# Shaping an antibody Fv against a Stenotrophomonas head-tail connector protein

An arginine on a helix is the landmark of this site on the Stenotrophomonas head-tail connector protein, and both chains of the starting antibody Fv meet it. Every structure here is computed, and every statement about binding comes from rating those modelled interfaces, not from measurement.

Target: MSIPTMMQAKSYLRLIDGDLDAVVILAISAAQAEMDAFIGGDTAALRWPADEDVPGDVTGAALLLLKLHFEESDPERAEQWRAIAQRLLFPYRVASGVKEA

Starting design: VH: DVQLQESGPSLVKPSQTLSLTCSVTGDSISSDFWSWIRKFPGNRLEYMGYVYYKGVTFYNPSLKSRISITRDTSKNQYYLDLNSVTTEDTATYYCANDMYGYWGQGTLVTVSA VL: DIVLTQSPATLSVTPGNSVSLSCRASQSVGKRLHWYQQKSHESPRLLIKFISELESGIPSRFSGSGSGTDFTLSINSVETEDFGMYFCQQLSAISSTFGGGTKLEIK

A model of the two together, with the target as the first chain:
Amino acid sequence: MSIPTMMQAKSYLRLIDGDLDAVVILAISAAQAEMDAFIGGDTAALRWPADEDVPGDVTGAALLLLKLHFEESDPERAEQWRAIAQRLLFPYRVASGVKEA
Amino acid sequence: DVQLQESGPSLVKPSQTLSLTCSVTGDSISSDFWSWIRKFPGNRLEYMGYVYYKGVTFYNPSLKSRISITRDTSKNQYYLDLNSVTTEDTATYYCANDMYGYWGQGTLVTVSA
Amino acid sequence: DIVLTQSPATLSVTPGNSVSLSCRASQSVGKRLHWYQQKSHESPRLLIKFISELESGIPSRFSGSGSGTDFTLSINSVETEDFGMYFCQQLSAISSTFGGGTKLEIK
């Protein structure tokens, strides 16, 4: 089960056919990896196994990260989108001794 | 553990730039969100903006043409510059990592001719 | 541009009674809502983070609840040290905003 789902990802990217599905699948995988590394603990897929259980903040952040990994963006804009995504994910972070010291 | 301390002038003249420093101990400012927040007379709190990882900033739109938040990670300090101040900018200014609830003690800045 | 509306503006209570303070957002804020207490001449003190997570060192008589746009801070059996101002804060990546506050006072 992916977050975002393939349907959510293609809707967000405004893709109506399958020509870029392989690229979208890779971008989803990269976005999930980045999100899971940021939040720590159990992965988002484990925390929210059903699509309807995924918090809107988590879906929103995942879609921003997906866009980063799907599109080539200038580095400054990419870091601003990442900051937005990480701020949305902040409530779901597992506390780390390094980050809380 | 984590301590934040504001420093800077307590009196600034209209049209000048208000400049404040936040000194942080017990944690590195190189990551996380580091914010400036002010409290006006009458107990109204206003979020001014933050600086984040790699120097990414966001500013309250009401201040966007006048505000700058910068940092110096080697000194573990971050800064507020507020240009073209008026008496309406008189407030107690706090530095904060509000995601974790760490606040400085606040510094009163009066803007007066 | 998320407006937080706190009510009531002032709440008078006898110590020992329980109270609830309201914070209503103009649009959904997810879990990104904090509650603070601020006494005269002090910095804001974080009570509740992310709607309902009690901050370390805060008495268990404080609790937070709500979802979407409607949020409540509850104080069970108010004590004299609880009097002061209470603020809610939403934390967006673009701009954070605070409610106008509720003053909790004796009587």

Numbering runs sequentially along each chain, not by an antibody scheme. Binder residues are marked VH or VL, and unmarked ones, such as that arginine, Arg87, belong to the target. The starting design is the current lead until a variant displaces it.

1. Problem: VL Phe50, in CDR-L2, rests against Pro91. What happens with leucine in place of VL Phe50? Solution: The variant is predicted to bind worse, so phenylalanine stays. The model cannot place the complex reliably, which leaves any advantage of a flat ring against proline a conjecture.

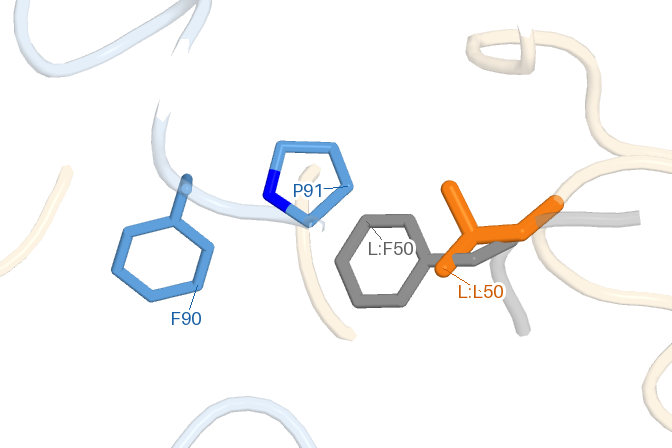
Leucine in place of VL Phe50, with the old side chain in gray, the new one in orange, and target residues Phe90 and Pro91 in blue. In every panel, a dashed line is a polar contact in that particular model; the text counts only contacts that most of the models share.

2. Problem: VL Ala93, in CDR-L3, only grazes Ile84 and Arg87. What should we expect from proline in place of VL Ala93? Solution: By the model, this variant is more likely to bind, and it becomes the current lead. Proline lies against Ile84 and Leu88, while VH Asp27 and VH Asp32 gain salt bridges to Lys99. The ring plausibly fills a hydrophobic gap and steadies the loop, though the new charge pairs may contribute.

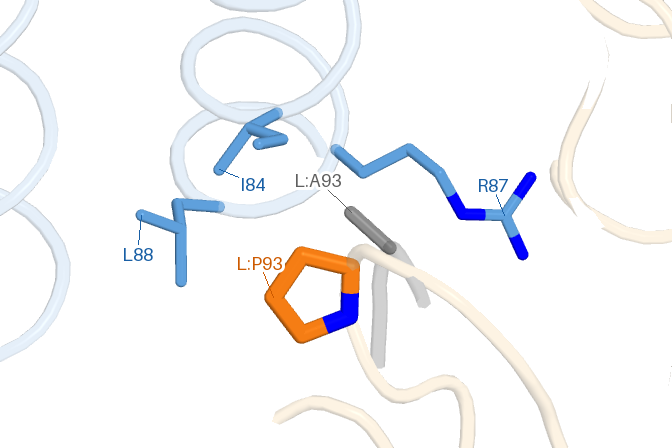
Proline in place of VL Ala93, with Ile84, Arg87 and Leu88.

3. Problem: VL Arg32, in CDR-L1, forms a salt bridge with Asp57 and touches Leu88 and Pro91. How does proline in place of VL Arg32 fare? Solution: It is predicted to be severely damaging, and arginine is kept. No dependable binding geometry emerges. Proline has neither the charge nor the reach to pair with Asp57, and it may also distort the loop.

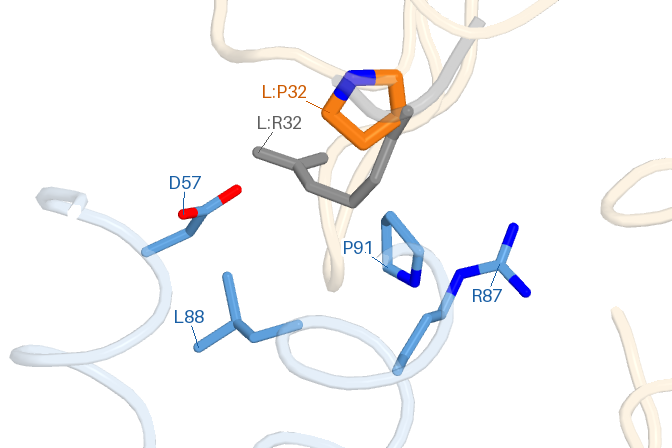
Proline in place of VL Arg32, with Asp57, Arg87, Leu88 and Pro91.

4. Problem: VL Ser92, in CDR-L3, makes a backbone hydrogen bond to Arg87. What follows from glycine in place of VL Ser92? Solution: Predicted binding is better, and glycine is carried forward. The hydrogen bond survives, VH Tyr53 reaches Glu79, and VL Pro93 loses touch with Ile84. The local contact does not explain the gain, but removing the side chain may let the loop settle more comfortably.

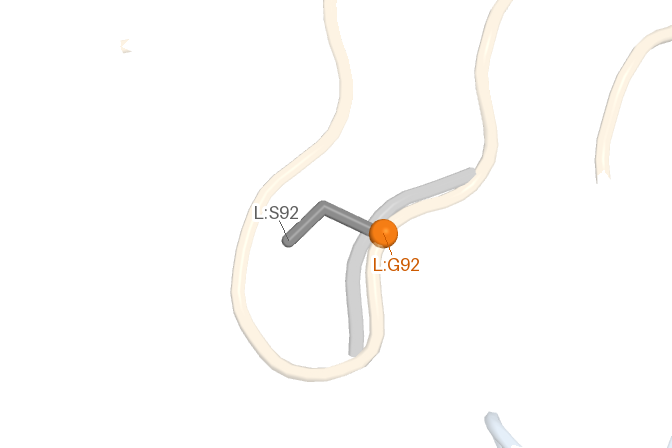
Glycine in place of VL Ser92, with no target residue near enough to be drawn.

5. Problem: VH Tyr50, in CDR-H2, leans on Arg87. What does tryptophan in place of VH Tyr50 do? Solution: The substitution is predicted to be tolerated, with about the same result, so the current lead keeps tyrosine. Tryptophan touches Ala83 as well as Arg87, but VH Tyr53 leaves Glu79. Either aromatic ring seems an adequate partner for the arginine.

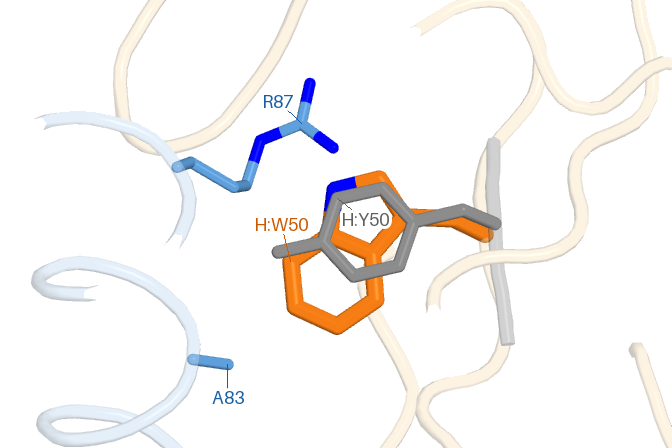
Tryptophan in place of VH Tyr50, with Ala83 and Arg87.

6. Problem: VL Gly30, in CDR-L1, makes only glancing contact with Asp57. How does the interface respond to tyrosine in place of VL Gly30? Solution: The variant is predicted to bind better and takes over as the current lead. Tyrosine covers Gly56 and Asp57, and VL Pro93 regains Ile84. Having no side chain, Gly56 probably leaves a stretch of helix backbone exposed for a ring to lie on.

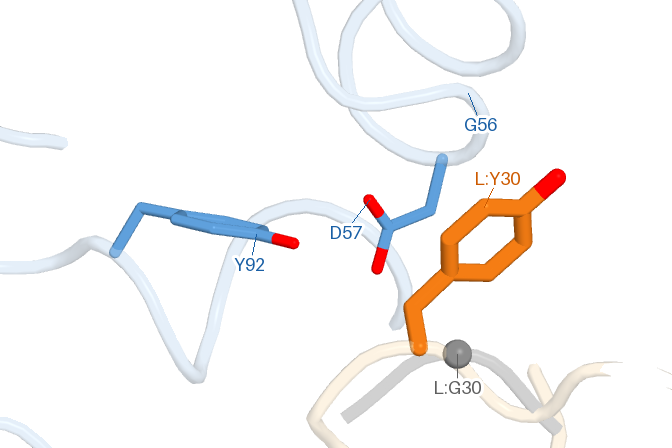
Tyrosine in place of VL Gly30, with Gly56, Asp57 and Tyr92.

7. Problem: VH Phe58, in CDR-H2, sits against Gln80 and Ile84. What comes of tryptophan in place of VH Phe58? Solution: The model finds this variant far less likely to bind, and it is dropped. Tryptophan makes no lasting contact with the target and VL Ile94 loses Ile84, although VH Tyr100 gains a hydrogen bond to Arg93. The double ring is probably too large for the space that phenylalanine occupies.

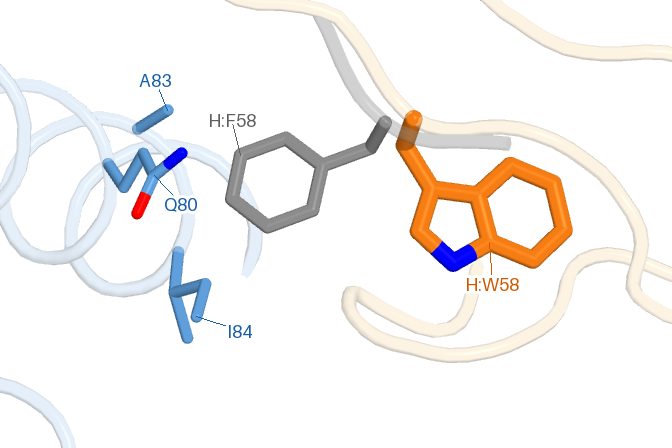
Tryptophan in place of VH Phe58, with Gln80, Ala83 and Ile84.

8. Problem: VH Tyr52, in CDR-H2, contacts Ala83 and Gln86 and hydrogen-bonds to the latter. What about methionine in place of VH Tyr52? Solution: This is predicted to be damaging, so tyrosine remains. Methionine keeps only Ala83. Elsewhere, VH Phe33 loses Ala83 and VL Pro93 loses Ile84, while VH Asp98 gains a salt bridge to Arg87. The likely cost is the hold on Gln86, which a flexible chain without a hydroxyl fails to maintain.

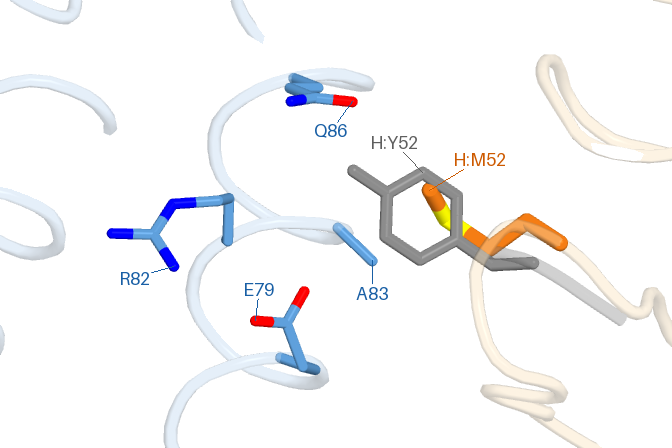
Methionine in place of VH Tyr52, with Glu79, Arg82, Ala83 and Gln86.

9. Problem: In the current lead, VL Phe50 touches both Phe90 and Pro91. What does leucine in place of VL Phe50 do in this setting? Solution: Once again the variant is predicted to bind worse and is set aside. Leucine reaches the same residues, so the contacts alone give no explanation. An aromatic face may simply match these target rings more closely than a branched chain does.

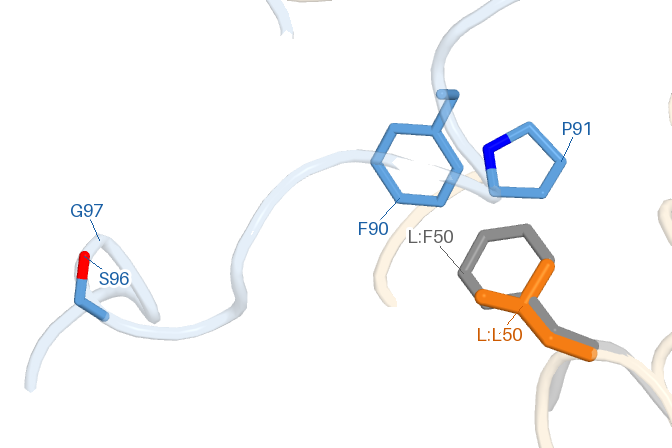
Leucine in place of VL Phe50, with Phe90, Pro91, Ser96 and Gly97.

10. Problem: VH Phe33, in CDR-H1, lies against Ala83 and Arg87. What is the effect of glutamate in place of VH Phe33? Solution: Binding becomes less likely, by the model, and phenylalanine is retained. Glutamate forms a salt bridge with Arg87 but gives up Ala83, which VH Phe58 now touches, and VL Pro93 loses Ile84. The charge pair apparently does not repay the lost ring and the cost of stripping water from a carboxylate.

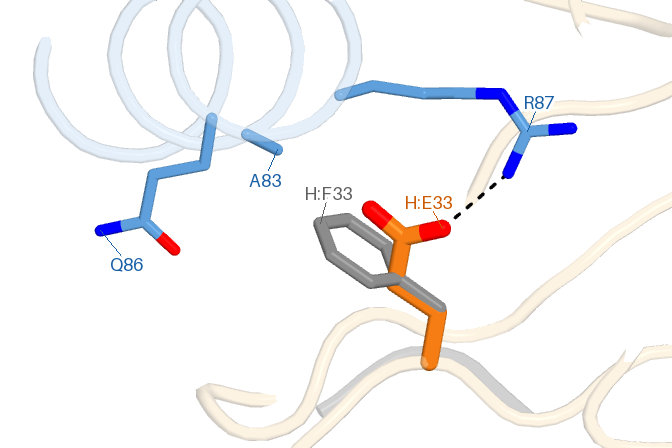
Glutamate in place of VH Phe33, with Ala83, Gln86 and Arg87.

11. Problem: VL Tyr30 spans Gly56 and Asp57. Where does asparagine in place of VL Tyr30 leave the design? Solution: It is predicted to bind far worse, so tyrosine holds its place. Asparagine touches and hydrogen-bonds to Asp57 but leaves Gly56 uncovered. VL Arg32 loses Leu88 and VL Pro93 loses Ile84, while VH Tyr100 gains a hydrogen bond to Arg93. Broad surface coverage seems to matter more here than a polar bond.

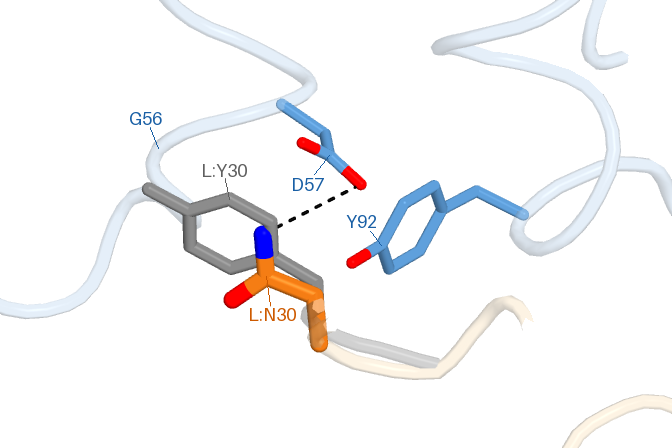
Asparagine in place of VL Tyr30, with Gly56, Asp57 and Tyr92.

12. Problem: VH Tyr100, in CDR-H3, touches Phe90, Gly97 and Lys99. How does arginine in place of VH Tyr100 turn out? Solution: The substitution is predicted to be advantageous and joins the current lead. Arginine keeps Phe90 but comes close to the like-charged Arg93, and the Lys99 salt bridges of VH Asp27 and VH Asp32 vanish. In exchange, VH Asp98 forms a salt bridge with Arg87, VH Phe33 reaches Phe90, and VH Tyr52 reaches Arg82. The arginine's own contacts do not account for the gain, which may come from closer seating along the helix.

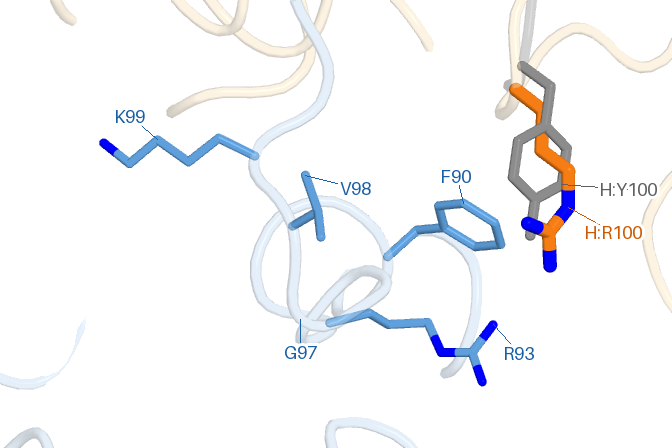
Arginine in place of VH Tyr100, with Phe90, Arg93, Gly97, Val98 and Lys99.

13. Problem: VL Gly92 has a backbone hydrogen bond to Arg87. What results from leucine in place of VL Gly92? Solution: The variant is much less likely to bind, by the model, and glycine stays. The predicted arrangement is too uncertain to read contacts from. Since glycine also outperforms serine, a reasonable inference is that this part of the loop has little room for a side chain.

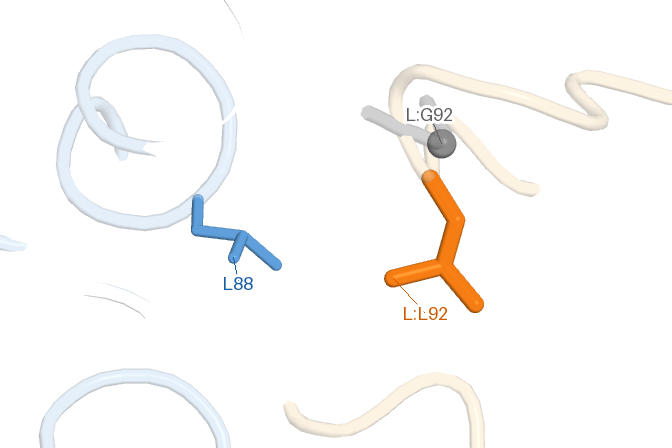
Leucine in place of VL Gly92, with Leu88.

14. Problem: VH Met99, in CDR-H3, lies along Arg87 and Phe90. What would you expect of alanine in place of VH Met99? Solution: Predicted binding is worse, so methionine is kept. Alanine still touches Phe90 but misses Arg87. VH Arg100 also loses Phe90, VH Tyr52 loses Arg82, and VL Lys31 loses Tyr92. The long side chain probably fills space that helps seat the rest of the interface.

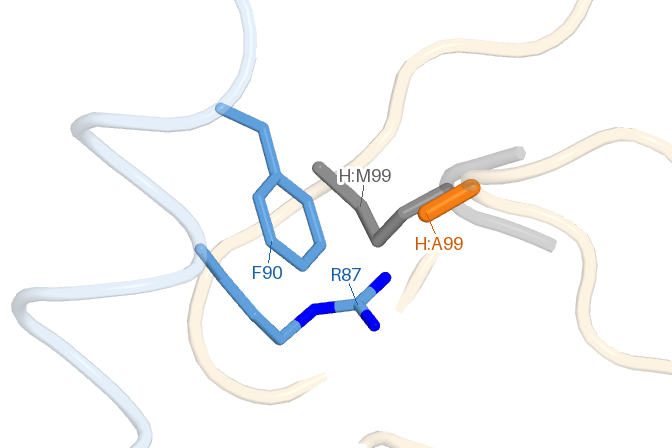
Alanine in place of VH Met99, with Arg87 and Phe90.

15. Problem: VL Ser56, in CDR-L2, has no consistent contact with the target. How does threonine in place of VL Ser56 compare? Solution: The variant is predicted to bind about equally well, and the current lead stands. Threonine finds no steady partner either, so its extra methyl group presumably lies outside the interface.

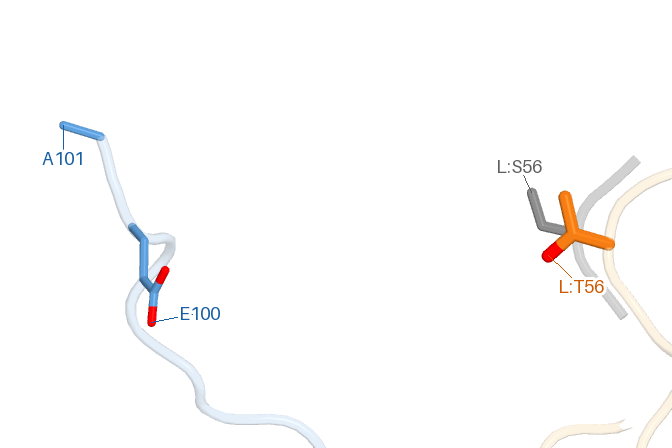
Threonine in place of VL Ser56, with Glu100 and Ala101.

The best design overall has tyrosine in place of VL Gly30, glycine in place of VL Ser92, proline in place of VL Ala93 and arginine in place of VH Tyr100. It is predicted to bind far better than the starting design, and its interface is modelled with confidence.

Final design: VH: DVQLQESGPSLVKPSQTLSLTCSVTGDSISSDFWSWIRKFPGNRLEYMGYVYYKGVTFYNPSLKSRISITRDTSKNQYYLDLNSVTTEDTATYYCANDMRGYWGQGTLVTVSA VL: DIVLTQSPATLSVTPGNSVSLSCRASQSVYKRLHWYQQKSHESPRLLIKFISELESGIPSRFSGSGSGTDFTLSINSVETEDFGMYFCQQLGPISSTFGGGTKLEIK

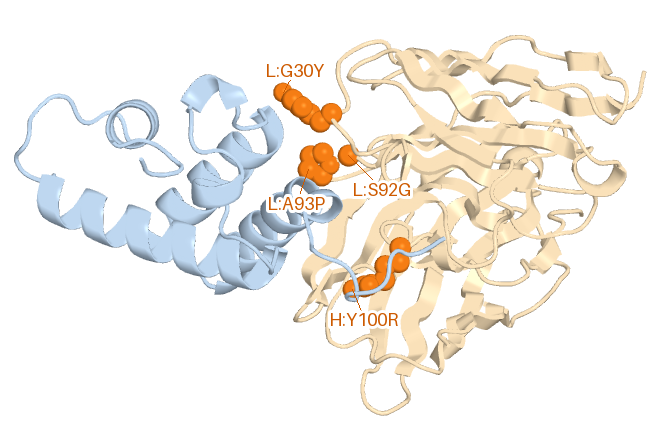
The whole final complex, with the target in pale blue, the binder in pale orange, and side chains that differ from the start as orange spheres.

What, then, does this target want from a binder? The predictions favor surrounding Arg87 with aromatic rings at VH positions 33 and 50, the long side chain of VH Met99, a salt bridge from VH Asp98, and backbone hydrogen bonds from CDR-L3. In that loop they favor VL Gly92 followed by VL Pro93, which meets Ile84 and Leu88.

Around this core, they favor VH Tyr52 bonded to Gln86, VH Phe58 against Gln80 and Ile84, and VL Phe50 against Phe90 and Pro91. VL Tyr30 covers Gly56 and Asp57, while VL Arg32 supplies a positive partner for that aspartate. Arginine is preferred to tyrosine at VH position 100, perhaps indirectly.

The predictions discourage added bulk at VL position 92 or VH position 58, proline at VL position 32, and trimming VH Met99. They also discourage giving up the ring at VH position 33 or 52, or at VL position 30 or 50, even where the replacement brings a new hydrogen bond or salt bridge.